How does a small protein grip a surface where basic side chains, serine hydroxyls and small hydrophobic patches lie side by side? That is the problem posed by this site on a bacterial winged helix-turn-helix transcriptional regulator, addressed here by a 91-residue minibinder.

Target sequence: MLDEQEINRLAETFKVLGDPTRIKILSALATEELCVCDLAAALELSVSAVSHQLRVLKGARLVKYRREGKNIFYSLDDEHVISLFRLALEHVRHN

Starting binder: SLNFLSVVKEAEDVAKNPKDFAVDDQIHVFLVFLSFLDRDLGKNPDVAEPIAQVSKMVSELVEEGKEFTEKDGKEMLKYLKILKKAFKKQQ

A model of the two together, with the target as the first chain:
Amino acid sequence: MLDEQEINRLAETFKVLGDPTRIKILSALATEELCVCDLAAALELSVSAVSHQLRVLKGARLVKYRREGKNIFYSLDDEHVISLFRLALEHVRHN
Amino acid sequence: SLNFLSVVKEAEDVAKNPKDFAVDDQIHVFLVFLSFLDRDLGKNPDVAEPIAQVSKMVSELVEEGKEFTEKDGKEMLKYLKILKKAFKKQQ
């Protein structure tokens, strides 16, 4: 049974997912851990534009990062996020 | 696409108005800039000092999470001008 806070957080999660640029980022991160530079190059966006999207995704707990020296590497937050993305993609592909 | 001139432009934008950018955005922009700085100017002895100062400022940002003040931004802009000029001279 969902309480009001759970309802609001779930709604916010789907609202964040409802953006093509953020879906492209999640798709790239579903296959491997990537830095901001790799994401900016792959998406043909500025570093600041990708950084903004990553901050939104991180706030929704869809991605996480780790710092290694001068590099910051992003990945999907946990196995639940990976599963959610895969199931949604399977649904979209099903005719 | 990403090249030295595009990443230095983003670094300049942050340095001009640091308060307009979240700390994570500052960190991302400056770390990407450092990687291009090292690649494209790391072997140029004429700019070893500006490179060292930029690296120090970015390390403090990353390690301490301390946002650039307007004073930090002005200092960074001074170094960015020198480094951009040196890059164009190499072309």

Every structure and change in binding described here is computed rather than measured. Each variant is made from, and compared with, the best design so far, called the working design.

How would you characterise the binding outcome of R39K?

Result: Predicted binding is severely impaired. Arg39, in binder helix 2, has no steady target contact, yet with lysine the binder cannot be placed confidently. The contacts do not explain this.

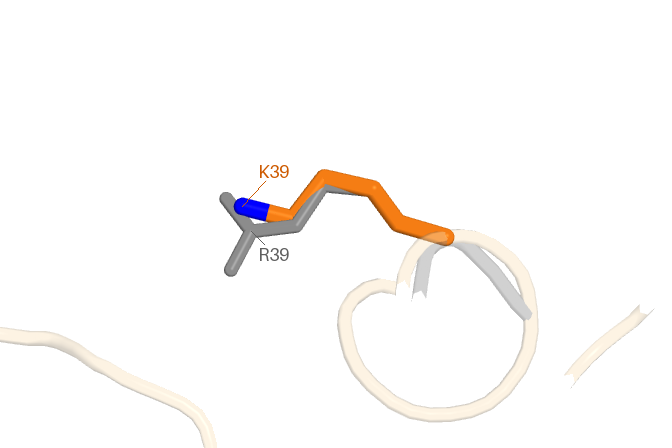
R39K overlaid on the earlier pose, with the old side chain gray and the new orange; target residues, blue in close-ups, are too distant to appear. Dashes in these pictures mark polar contacts in a single prediction; some don't hold up in repeat predictions, and the text doesn't count them.

Does binding rise after D24E and E63K?

Result: Yes, it is predicted to rise, and both mutations enter the working design. In binder helix 2, Glu24 keeps the salt bridge to target Lys58 and adds packing against Arg55, plausibly through its extra methylene. The binder's Asp25 also gains packing against target Ser51. Position 63, in helix 3, gives up a marginal contact with target Arg67.

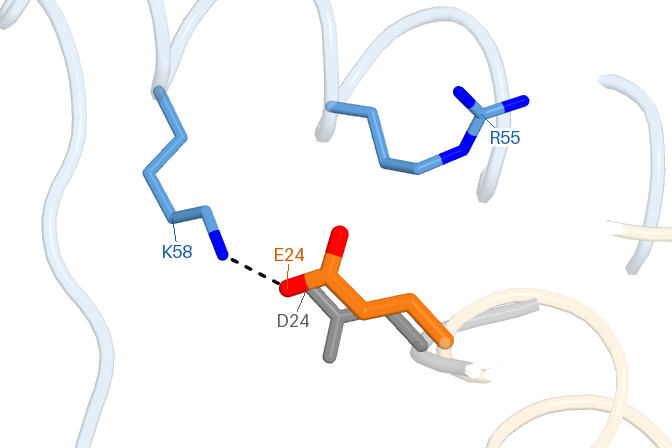
D24E beside target Arg55 and Lys58.

Is it true, as my colleague thinks, that D25S binds more poorly than the working design?

Result: Yes, the prediction agrees. Serine at this helix 2 position still hydrogen-bonds to target Ser51, but loses aspartate's packing and its salt bridge to Arg55. The binder's Glu24 also lets go of target Arg55 and Lys58, suggesting that Asp25 helps seat its neighbour.

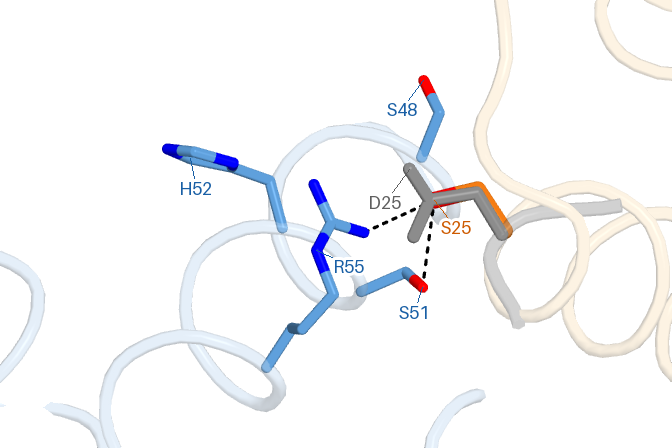
D25S with target Ser48, Ser51, His52 and Arg55.

How would D25Q change the binder's engagement with the target?

Result: It weakens modelled engagement. Glutamine hydrogen-bonds to the backbone of target Ser48, giving up the Ser51 hydrogen bond and the Arg55 salt bridge. Contacts shift elsewhere, and the binder's Glu24 pairs with Arg55, but this apparently cannot replace a carboxylate at position 25.

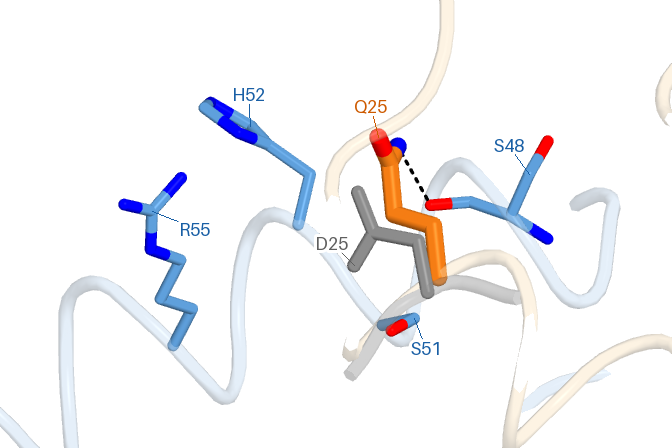
D25Q with target Ser48, Ser51, His52 and Arg55.

Does E24D improve binding, or is it a liability?

Result: It is a large predicted liability. Glu24 reaches target Arg55 and Lys58, whereas the shorter aspartate yields no reliable pose, which supports crediting glutamate for the earlier gain. The starting binder docks with Asp24 and differs only in having Glu63, so the severity may depend on Lys63.

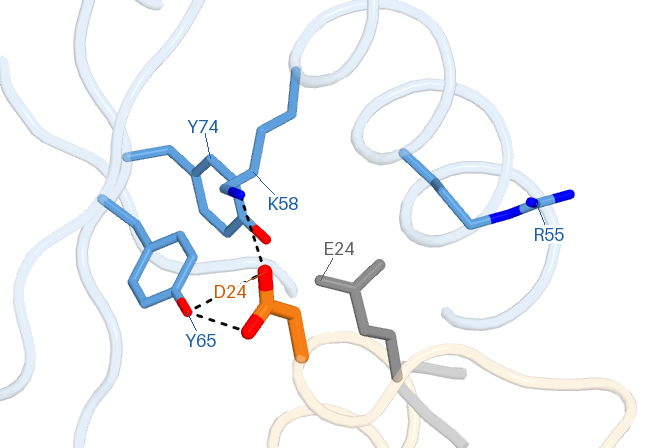
E24D among target Arg55, Lys58, Tyr65 and Tyr74.

Does A22L weaken the interaction between binder and target?

Result: Yes, it is predicted to weaken it greatly. Ala22, in a binder loop, rests against target Arg55, and with leucine no convincing complex emerges. There may be room here for little more than a methyl group.

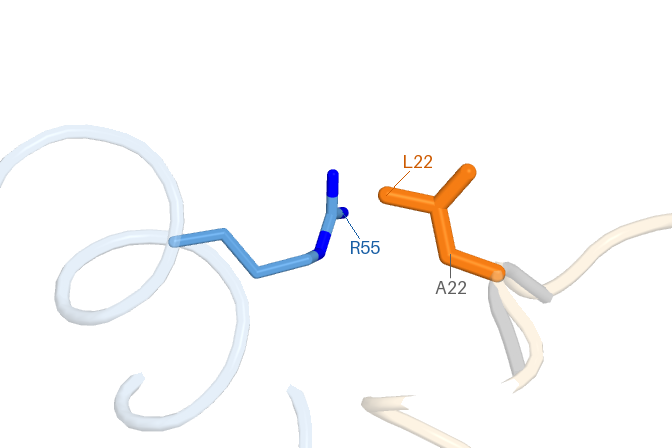
A22L overlaid on the earlier pose, beside target Arg55.

What is the binding outcome of E10W with H28I?

Result: Computed binding is badly impaired. Glu10, in binder helix 1, hydrogen-bonds to the backbone of target Val47 and Ser48 and to the Ser48 hydroxyl. His28, in helix 2, hydrogen-bonds to target Ser51 and Tyr74. With both replaced by hydrophobic residues, the binder's placement becomes uncertain, and neither mutation can be blamed alone.

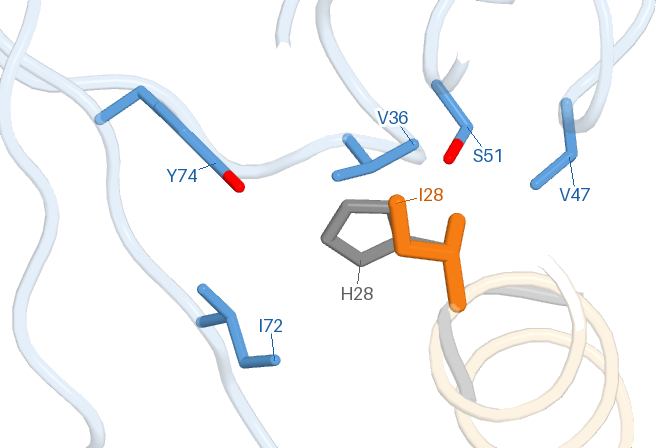
H28I overlaid on the earlier pose, near target Val36, Ser51 and Tyr74.

Can you determine whether binding rises after S35N?

Result: Yes, predicted binding rises, and the working design adopts the mutation. Ser35, in binder helix 2, has no steady partner. Asparagine hydrogen-bonds to the backbone of target Lys70 and to Asn71, its longer amide probably spanning a gap that serine cannot. The binder also gains packing, His28 against target Ile72 and Leu34 against target Lys70.

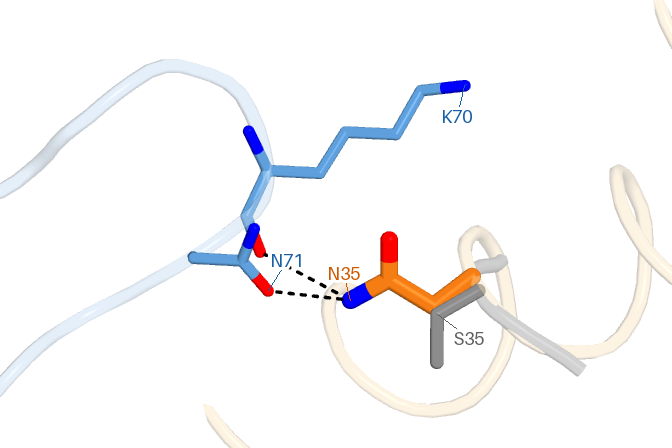
S35N beside target Lys70 and Asn71.

My colleague expects E24M with F36I to bind more poorly than the working design. Do you agree?

Result: No, predicted binding is comparable, and the working design stays as it is. Met24 loses the salt bridge to target Lys58 but lies against Arg55 and Tyr65. Further along binder helix 2, Ile36 loses phenylalanine's contact with target Cys37. New packing may offset the losses, so reach could matter more than charge at position 24.

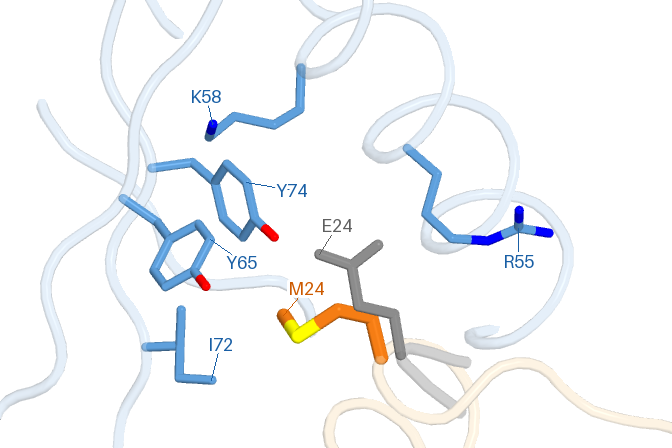
E24M with target Arg55, Lys58 and Tyr65.

How would E10W and V62A together change engagement?

Result: They sharply weaken predicted engagement, leaving no dependable pose. Tryptophan removes the carboxylate that holds target Val47 and Ser48, while alanine trims a binder helix 3 side chain that touches target Arg67. Both variants containing E10W fare badly, which casts suspicion on it without isolating it.

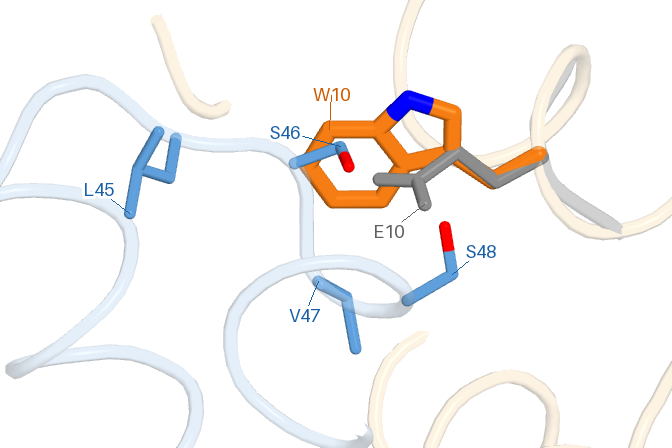
E10W overlaid on the earlier pose, with target Leu45, Ser46, Val47 and Ser48.

Does E24R with H28W improve binding, or is the pair a liability?

Result: It is a severe liability in the prediction, and the binder finds no clear position. Arginine brings positive charge to where Glu24 meets target Arg55 and Lys58. Tryptophan may overfill the space His28 occupies among target Val36, Ser51, Ile72 and Tyr74. Repulsion, crowding or both could be responsible.

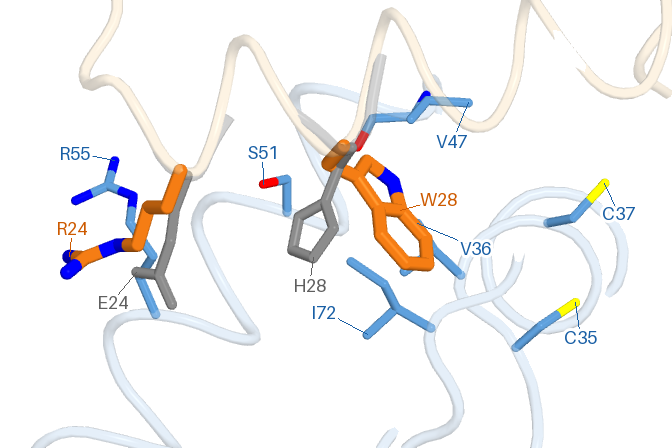
H28W and E24R overlaid on the earlier pose, near target Val36, Ser51, Arg55 and Ile72.

Do H28L and M76L weaken the interaction?

Result: Yes, the modelled interaction is far weaker. Leu28 still touches target Val36, Ser51 and Ile72, but cannot hydrogen-bond to Ser51 or Tyr74. The binder's Glu24 also loses its salt bridge to target Lys58. Position 76, in binder helix 4, makes no steady contact before or after, so the missing hydrogen bonds are the likelier cause.

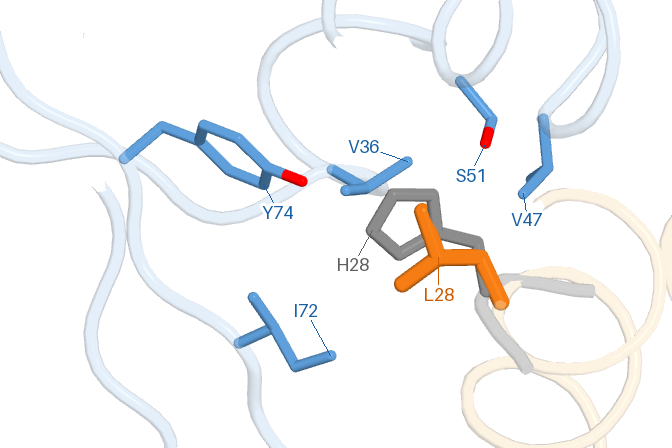
H28L among target Val36, Ser51, Ile72 and Tyr74.

How would you characterise binding after D25I and N35E?

Result: It is predicted to be greatly impaired, with no trustworthy docking. Isoleucine cannot reproduce Asp25's polar bonds to target Ser51 and Arg55. Glutamate lacks the amide through which Asn35 engages target Lys70 and Asn71. Either change to binder helix 2 might account for the drop.

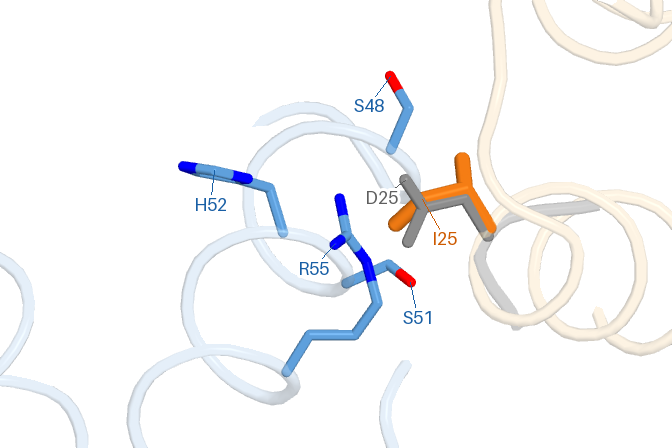
D25I overlaid on the earlier pose, with target Ser48, Ser51, His52 and Arg55.

Does binding rise after L2A and D38E?

Result: No, it is expected to fall. Leu2, in a binder loop, covers target Cys37, Ala40 and Val47, and alanine loses these contacts. Glu38, in helix 2, turns a glancing contact with target Lys70 into a salt bridge, but the binder's Leu34 and Asn35 lose their hold on that lysine. The new charge pair seems insufficient to repay these losses.

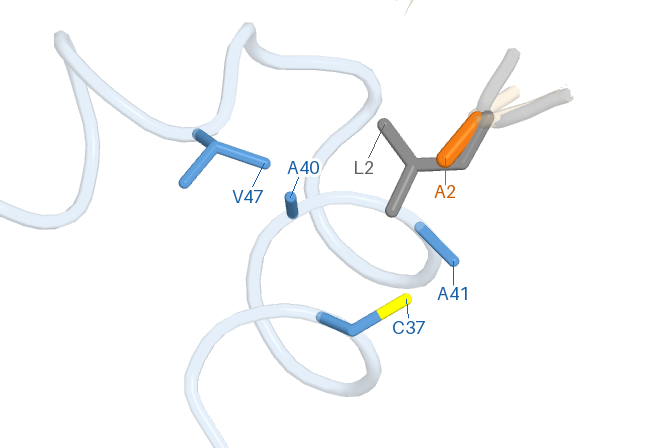
L2A beside target Cys37, Ala40, Ala41 and Val47.

Does V7I with K63D bind more poorly than the working design, as my colleague suspects?

Result: No, it is predicted to bind more strongly, and both mutations are carried forward. In binder helix 1, the slightly larger Ile7 reaches target Val47, where valine has no steady contact. In helix 3, Asp63 replaces an unengaged lysine and forms a salt bridge with target Arg67. Both changes suit their partners chemically, and their contributions cannot be separated.

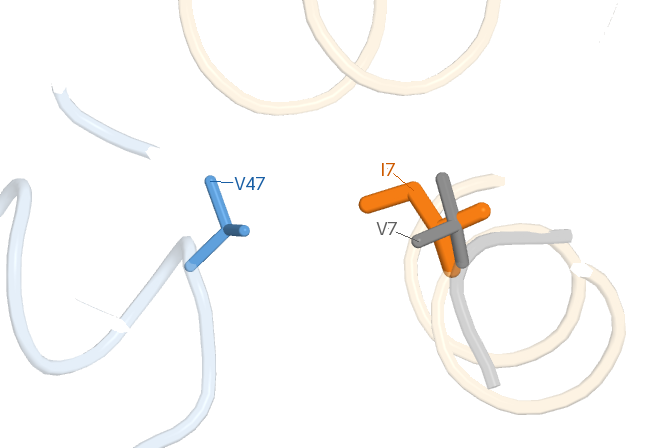
V7I beside target Val47.

How would P18V and H28N change engagement with the target?

Result: They leave predicted engagement about the same and are not kept. Binder loop position 18 has no steady target contact either way. Asn28 loses much of histidine's packing but preserves the hydrogen bonds to target Ser51 and Tyr74. Set beside the leucine variant, this suggests that those bonds matter more than bulk.

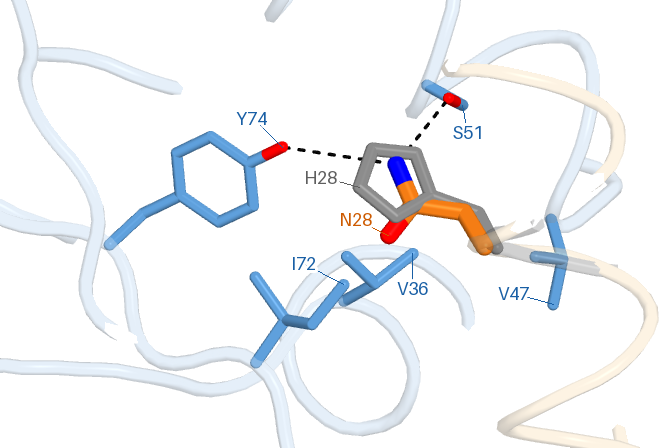
H28N among target Val36, Ser51, Ile72 and Tyr74.

Which design ranks best overall?

It is the one carrying V7I, D24E, S35N and E63D relative to the start. Its predicted binding is far better than the starting binder's, and its interface is modelled with confidence.

Final binder: SLNFLSIVKEAEDVAKNPKDFAVEDQIHVFLVFLNFLDRDLGKNPDVAEPIAQVSKMVSELVDEGKEFTEKDGKEMLKYLKILKKAFKKQQ

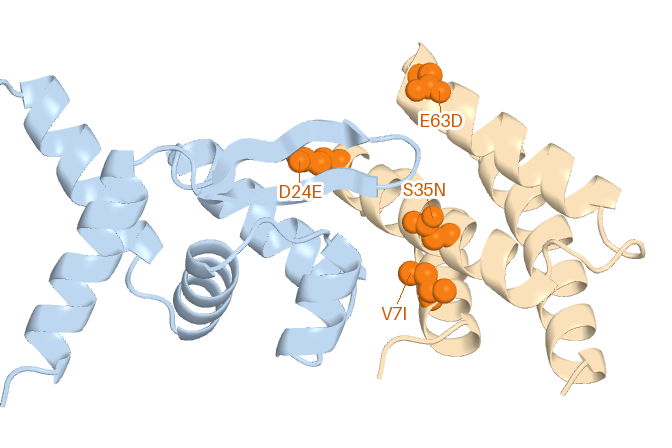
The final complex, with the target pale blue, the binder pale orange and side chains that differ from the start as orange spheres.

What does this target want from a binder?

The predictions favor an interface centred on binder helix 2. Asp25 pairs with target Arg55 and hydrogen-bonds to Ser51, while Glu24 reaches target Arg55 and Lys58, although methionine appears tolerable there. Position 28 suits histidine or asparagine, which bond to target Ser51 and Tyr74, and position 35 suits an asparagine facing target Lys70 and Asn71.

Around that core, on the evidence of paired mutations, they favor Glu10 against the backbone of target Val47 and Ser48, hydrophobic Leu2 and Ile7 over target Val47, and Asp63 opposite target Arg67.

They disfavor removing the charge at binder position 25, enlarging Ala22, and placing aspartate or arginine at 24. Hydrophobic replacements at 10 and 28 also look costly, though each is seen only alongside another mutation. Arg39 is favored over lysine for reasons the contacts do not reveal.